# Designing a nanobody against archaeal dCTP deaminase

Target, dCTP deaminase: MLSDAEIRSLVTKGKLIVSNYREEQLTPNGYDLTAGMIRVPGENGSDGNIPARSFFLVSTLERLDMPSGIAGQIWLKSSFCRKGIIGSFGLVDSGFRGELTLALYNAADTAITIFTGRSIAQITFIRMSSEPAQTYEQRSGNYQNQTGVTTEPARR

Starting nanobody, numbered sequentially rather than by an antibody scheme: QVQLQESGGGSVQAGGSLKLSCAASGRTISDMFLGWFRQAPGQDREFVATITRKGRTVYADSVKGRFTISRDNAKNTGYLQMNSLKPEDTAVYYCAAEVVDPRNDYYSDTYWGQGTQVTVSS

Co-folded model of the target and the binder:
Amino acid sequence: MLSDAEIRSLVTKGKLIVSNYREEQLTPNGYDLTAGMIRVPGENGSDGNIPARSFFLVSTLERLDMPSGIAGQIWLKSSFCRKGIIGSFGLVDSGFRGELTLALYNAADTAITIFTGRSIAQITFIRMSSEPAQTYEQRSGNYQNQTGVTTEPARR
Amino acid sequence: QVQLQESGGGSVQAGGSLKLSCAASGRTISDMFLGWFRQAPGQDREFVATITRKGRTVYADSVKGRFTISRDNAKNTGYLQMNSLKPEDTAVYYCAAEVVDPRNDYYSDTYWGQGTQVTVSS
Repeated sequence: MLSDAEIRSLVTKGKLIVSNYREEQLTPNGYDLTAGMIRVPGENGSDGNIPARSFFLVSTLERLDMPSGIAGQIWLKSSFCRKGIIGSFGLVDSGFRGELTLALYNAADTAITIFTGRSIAQITFIRMSSEPAQTYEQRSGNYQNQTGVTTEPARR
Repeated sequence: QVQLQESGGGSVQAGGSLKLSCAASGRTISDMFLGWFRQAPGQDREFVATITRKGRTVYADSVKGRFTISRDNAKNTGYLQMNSLKPEDTAVYYCAAEVVDPRNDYYSDTYWGQGTQVTVSS
């Protein structure tokens, strides 16, 4: 797991977190990601008001550029967990570039407000035991360079 | 208990300026994550701007470069300076806040003001 010093070193070289980086959002072992666009499927726009028992999507303001041999894991901030929010997060693959879309569920019986600009999740960065045999682009690359909230397959 | 009271709304011609205030009581604003939202008739409430305890600001794309969120800890008041106003900015503007304790990743439930009307005539 990369420390704050290792994260900062890579960011200074123009890697790892390449847009909307803020030094004060470093943690000892990760980085606190910032909520950007917030989207409740089936609604026209959202102000961050999340109905009870509803799925929603949040983009991050930060753009990632994952070096080969480093993967990421995403952890919901405990303040959201304590309010009844559940995160369904995938891994951030080695070699991925783009903004993240986080999938979440308000499991509470009441609506909550989530502000754009608030820290929503911590990403941790993990060195792989060896370099991947094939790059992300060689294996799939389906979400390479994504921006904003990706709503596939929310149309269904 | 935290109470938020907005003021500074009114009517203005397109291209004009207004400064909204959000006076906080019951707790110091220096402990707060503060935001402004707005709701036009027949529309959902939308995000306008936020400011962290440390002064990081984030703006909706529709207001970037025209609006500035700020705070004055001595007056326990947040502000939204609105310049180059457009008819599309017509809405009720709400101040919102969460009390923050970063030591244990604590955010309170959201406190809302009652809103202040802004009307921009063409």

None of these binders has been made or tested; structures and outcomes alike are computed.

## CDR2 and CDR3

Q: One candidate combines K54Y, R56F, N104D and T110V. Binder K54 has no steady partner, R56 hydrogen-bonds to target Q25 and T34 beside positive R22, N104's backbone bonds to target R82, and T110 rests on target F115. Is this a predicted upgrade or downgrade?

A: An upgrade, and all four substitutions enter the working design. F56 lies against target R22 and L61, V110 adds target T113, and Y54 stays free. D104 engages target K77, S78 and S79 and forms a salt bridge with R118. Relieving repulsion and pairing opposite charges may both help, though this candidate cannot apportion credit.

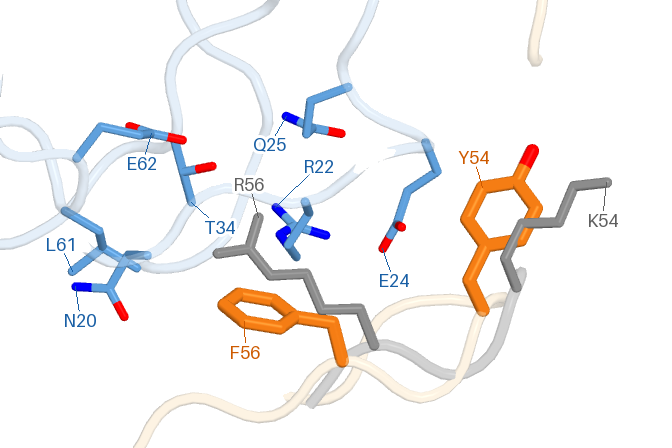
R56F and K54Y near target R22, E24 and L61, with old side chains gray, new ones orange and target residues blue. Throughout, dashed lines are the polar contacts of just the one model drawn; the discussion ignores those that don't recur across predictions.

Q: Binder T50 hydrogen-bonds to the backbone of target T116. Is T50E expected to keep, gain or lose binding?

A: Likely to lose a great deal, so T50 stays. Glutamate keeps that bond and touches target F115 and T116, but the binder shifts, and its F37 and R45 lose target D47. The site probably cannot accommodate a longer, charged side chain.

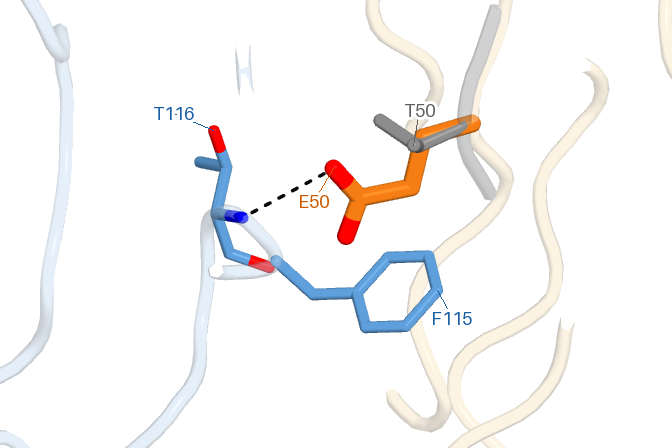
T50E beside target F115 and T116, with the old binder overlaid on the new pose.

Q: Consider F56V, replacing the ring against target R22 and L61. Does it raise, lower or preserve predicted binding?

A: It lowers it sharply, and F56 remains. No reliable bound arrangement emerges, so we can only suspect that valine is too small to cover this surface.

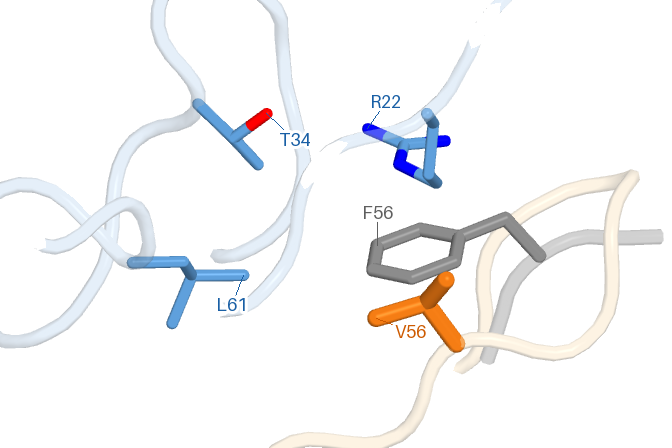
F56V with target R22, T34 and L61.

## Around target F115 and R118

Q: Binder F33 covers target F115, G117 and R118, and D104 holds target K77 through S79 and R118, while D105's backbone bonds to target R82 and S108 lacks a steady partner. Do F33D, D104S, D105F and S108E together make the modelled binder stick better?

A: No, predicted binding is much worse, and none is kept. D33 retains only target F115, S104 disengages, and F105 and E108 merely graze the target. Losing both nonpolar cover and a salt bridge is a plausible cause.

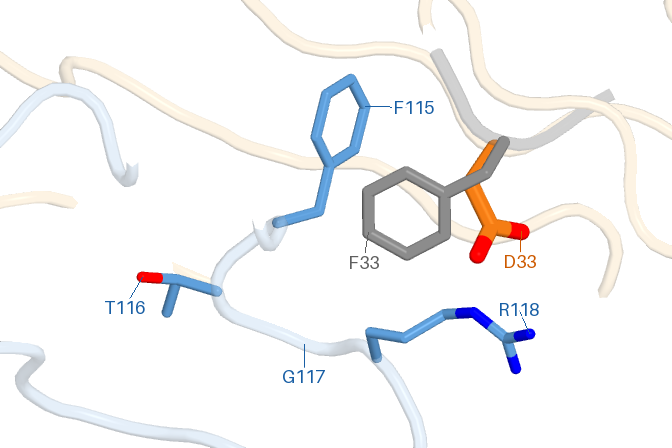
F33D beside target F115, T116, G117 and R118.

Q: Binder V100 makes no lasting target contact. Does V100I show enhanced predicted affinity over the working design?

A: Yes, enhanced, and it is carried forward. I100 reaches target R118, as binder E98 also settles against that arginine. The extra carbon probably closes a gap, since arginine's long side chain offers packing surface as well as charge.

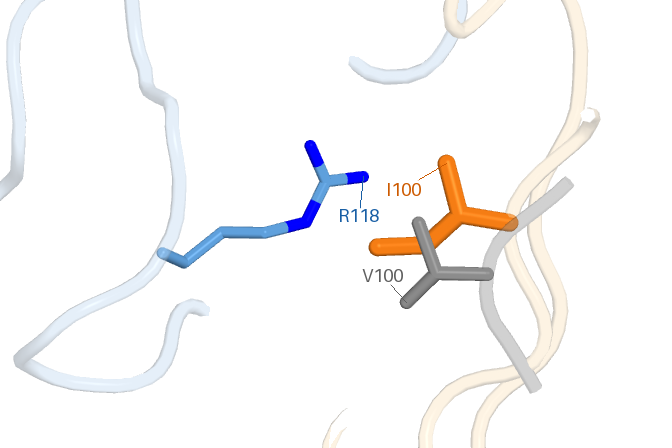
V100I beside target R118.

Q: Binder E98 leans on target F115 and R118 and pairs with the latter's charge. Compared with the working design, does E98D have improved computed binding?

A: No, it declines steeply, so E98 stays. D98 keeps the salt bridge but no longer lies against target R118, and binder D105 loses target K77 and S79. Side-chain length evidently matters even when charge is conserved.

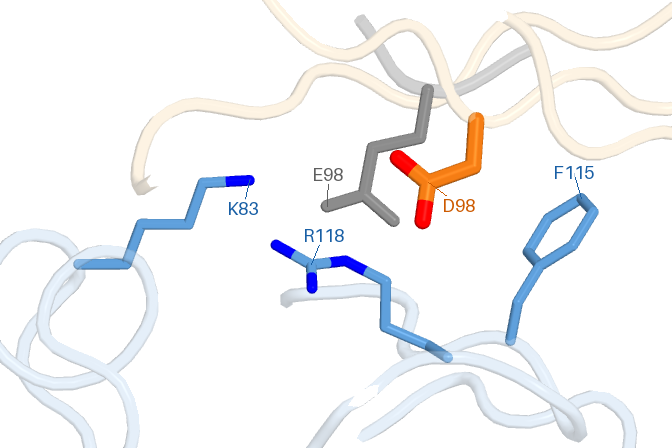
E98D with target K83, F115 and R118.

## The target's R22 and K83 flanks

Q: Binder T52 grazes target R22 and G117, F56 covers target R22 and L61, S108 now hydrogen-bonds to target K83 and R118, and V110 touches target T113 and F115. Is combining T52Y, F56M, S108A and V110T a predicted upgrade or downgrade?

A: A large downgrade, and the set is dropped. The complex is too uncertain to show new contacts or reveal which substitution is responsible.

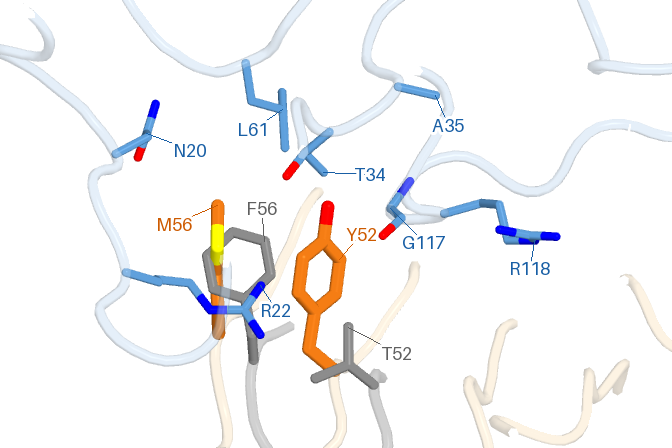
T52Y and F56M near target R22, T34, L61 and G117.

Q: Starting from those same contacts, and with binder V58 resting on target T116, is a candidate with T52N, F56Y, V58P and S108P expected to keep, gain or lose binding?

A: Likely to lose heavily, so the working design stands. Y56 adds target T34 and P58 adds target L61, but N52 makes only glancing contact and P108 gives up serine's hydrogen bonds. Proline restricts the backbone and lacks an amide hydrogen, so the prolines may distort their loops.

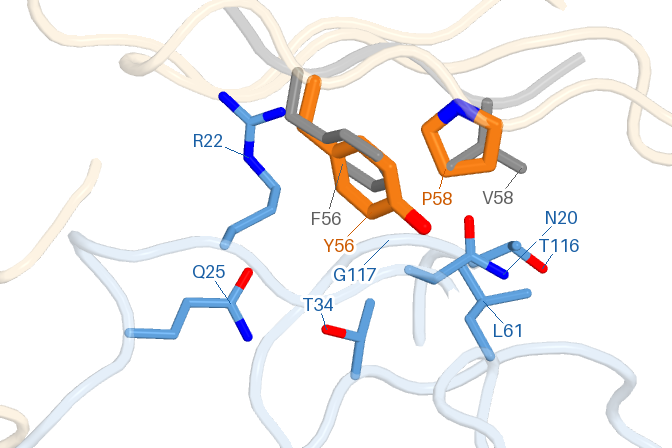
F56Y and V58P with target R22, T34, L61 and T116.

## CDR1 and the CDR3 loop

Q: Consider F33M, where the binder's ring meets target F115, G117 and R118. Does it raise, lower or preserve predicted binding?

A: It raises it, and M33 joins the working design. Methionine keeps the same partners, while binder T50 gains target F115, and D104 gains target K77 and S78 as D105 releases target K77 and S79. A flexible nonpolar chain may let neighboring residues settle better.

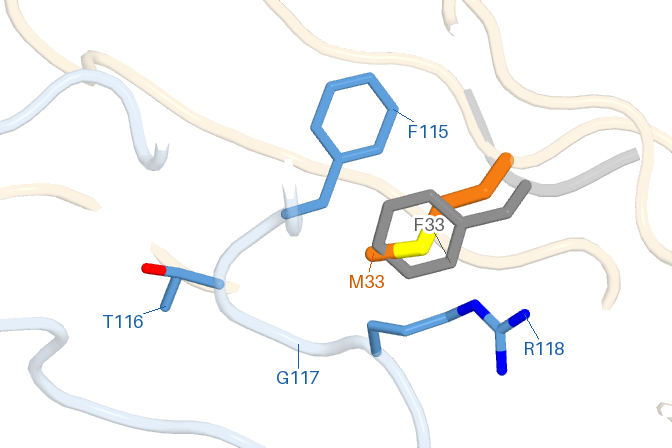
F33M beside target F115, T116, G117 and R118.

Q: Binder D104 touches target K77, hydrogen-bonds to S78 and S79, and pairs with R118. Does D104Y make the modelled binder stick better?

A: No, it makes predicted binding worse and is set aside. Y104 has only a backbone bond to target R82. Binder D105 picks up bonds to the target serines, apparently too little to replace aspartate's network.

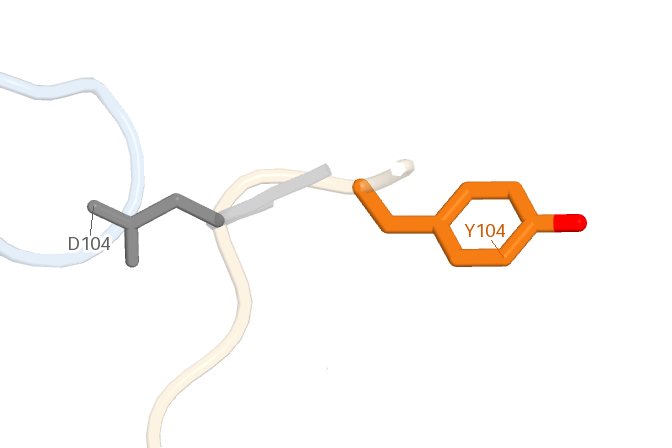
D104Y, with the old binder overlaid on the new pose and no target residue close enough to draw.

Q: Does D104H, replacing that same well-connected aspartate, show enhanced predicted affinity over the working design?

A: No, diminished, and D104 stays. H104 only brushes target R82, and binder I100 loses target R118. Like tyrosine, histidine brings a ring without a negative charge, which seems ill suited to this polar, positive patch.

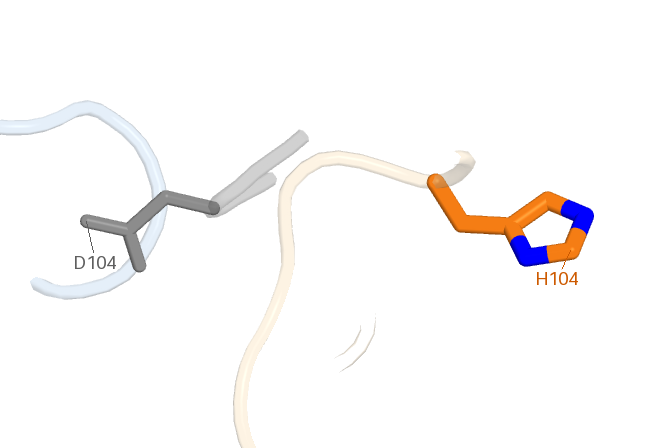
D104H, with the old binder superimposed on the new pose and no target residue within drawing range.

## The target's E24 and S78 regions

Q: Binder Y54 now touches target E24, F56 covers target R22 and L61, and A96 rests on target F115, which A97 grazes. Do Y54D, F56S, A96P and A97T together improve computed binding?

A: No, it declines greatly, and all are discarded. D54 pairs with target R22 but sits near negative E24, while S56 bonds to target R22 but loses L61. P96 and T97 keep their predecessors' contacts. The new polar links probably cannot offset repulsion, lost packing and a loosened hold by binder D104.

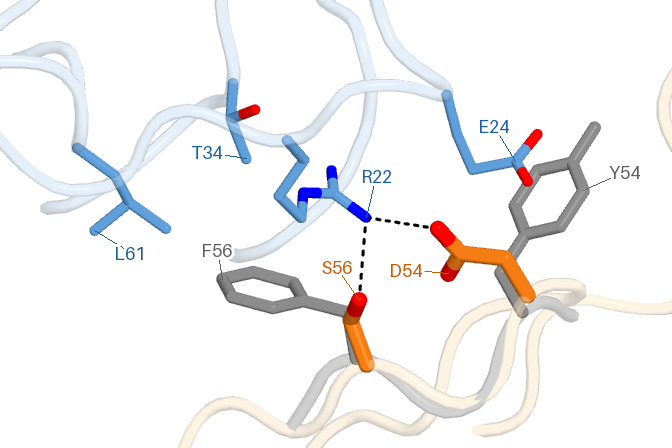
F56S and Y54D with target R22, E24, T34 and L61.

Q: Binder D105 hydrogen-bonds to target S78 and, through its own backbone, to target R82. Is D105S a predicted upgrade or downgrade?

A: A downgrade, so D105 is retained. S105 finds no steady partner, and salt bridges vanish between binder D104 and target R118 and between binder D109 and target K83. This aspartate may help position the whole loop.

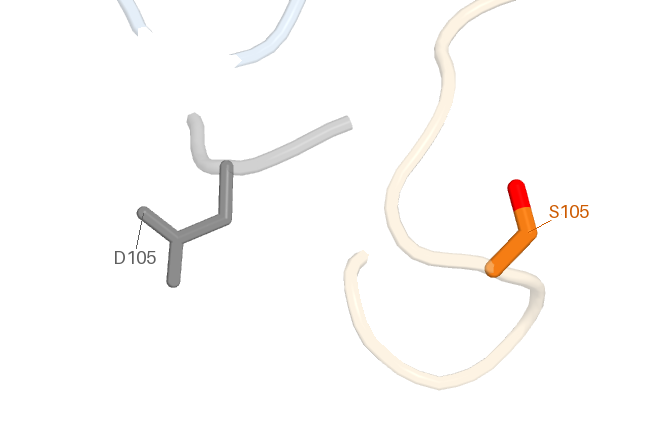
D105S, with the old binder laid over the new pose and no target residue near enough to show.

Q: Binder M33, F56 and D105 hold the contacts already described, while Y107 nestles among target S79, F80, K83 and I112 and bonds to T113's backbone. Is a candidate with M33I, F56R, D105P and Y107A expected to keep, gain or lose binding?

A: Likely to lose a lot, and it is not adopted. I33 keeps only target F115, while P105 and A107 scarcely reach the target. R56 gains hydrogen bonds and a salt bridge to target E62 but again sits beside positive R22. Lost packing plausibly outweighs those gains, though no single substitution can be blamed.

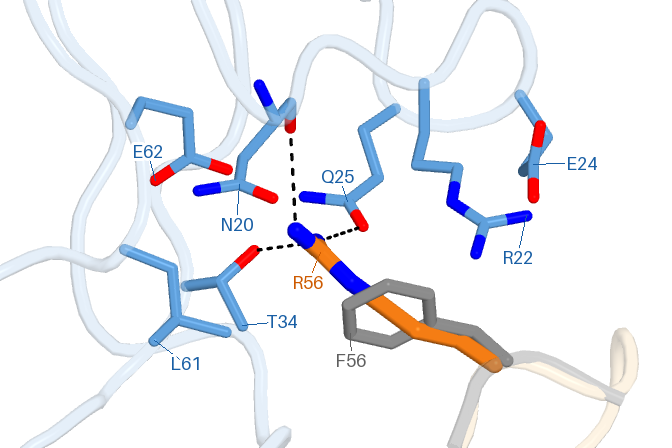
F56R with target R22, Q25, T34 and E62.

Q: Consider D104N, at the aspartate linking target K77, S78, S79 and R118. Does it raise, lower or preserve predicted binding?

A: It lowers it drastically, so D104 remains. N104 makes only a backbone bond to target R82, and binder E98 and I100 stop packing against target R118. Asparagine is nearly the same size but neutral, which points to charge as the key and suggests N104D contributed to the earlier gain.

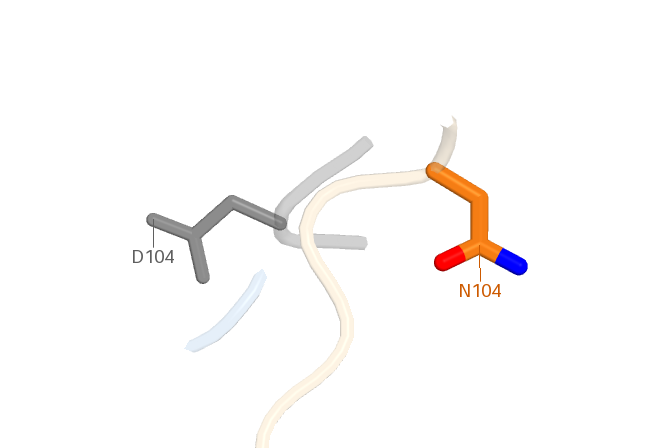
D104N, with the old binder overlaid on the new pose and no target residue close enough to appear.

## The whole interface

The best design carries F33M, K54Y, R56F, V100I, N104D and T110V. It is predicted to bind far better than the start, with a confidently modelled interface.

Its sequence: QVQLQESGGGSVQAGGSLKLSCAASGRTISDMMLGWFRQAPGQDREFVATITRYGFTVYADSVKGRFTISRDNAKNTGYLQMNSLKPEDTAVYYCAAEVIDPRDDYYSDVYWGQGTQVTVSS

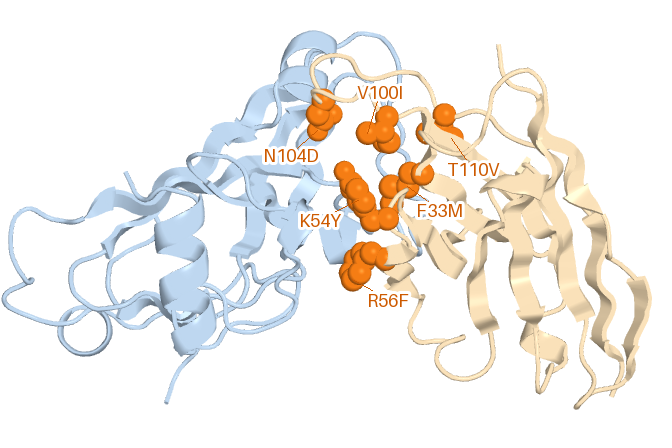
The final complex, with the target pale blue, the binder pale orange and side chains that differ from the start as orange spheres.

The predictions favor mostly nonpolar cover over target F115, supplied by binder M33, F37, A96 and V110, with compact T50 alongside. Around target R118 they favor both charge and fit: glutamate at binder position 98, isoleucine at 100 and aspartate at 104, where every replacement fares worse.

On one flank, binder D104, D105 and aromatic Y107 engage the target's helical stretch from S78 to K83. On the other, the predictions favor phenylalanine at binder position 56, against target R22 and L61. Framework F37 and R45 hold target D47.

They disfavor glutamate at binder position 50, shortening 56 or 98, and removing the acid at 104 or 105. Candidates with new prolines also fare badly, though always alongside other substitutions. Even conservative changes deserve care here, because a single carbon or charge can alter modelled contacts well beyond the substituted residue.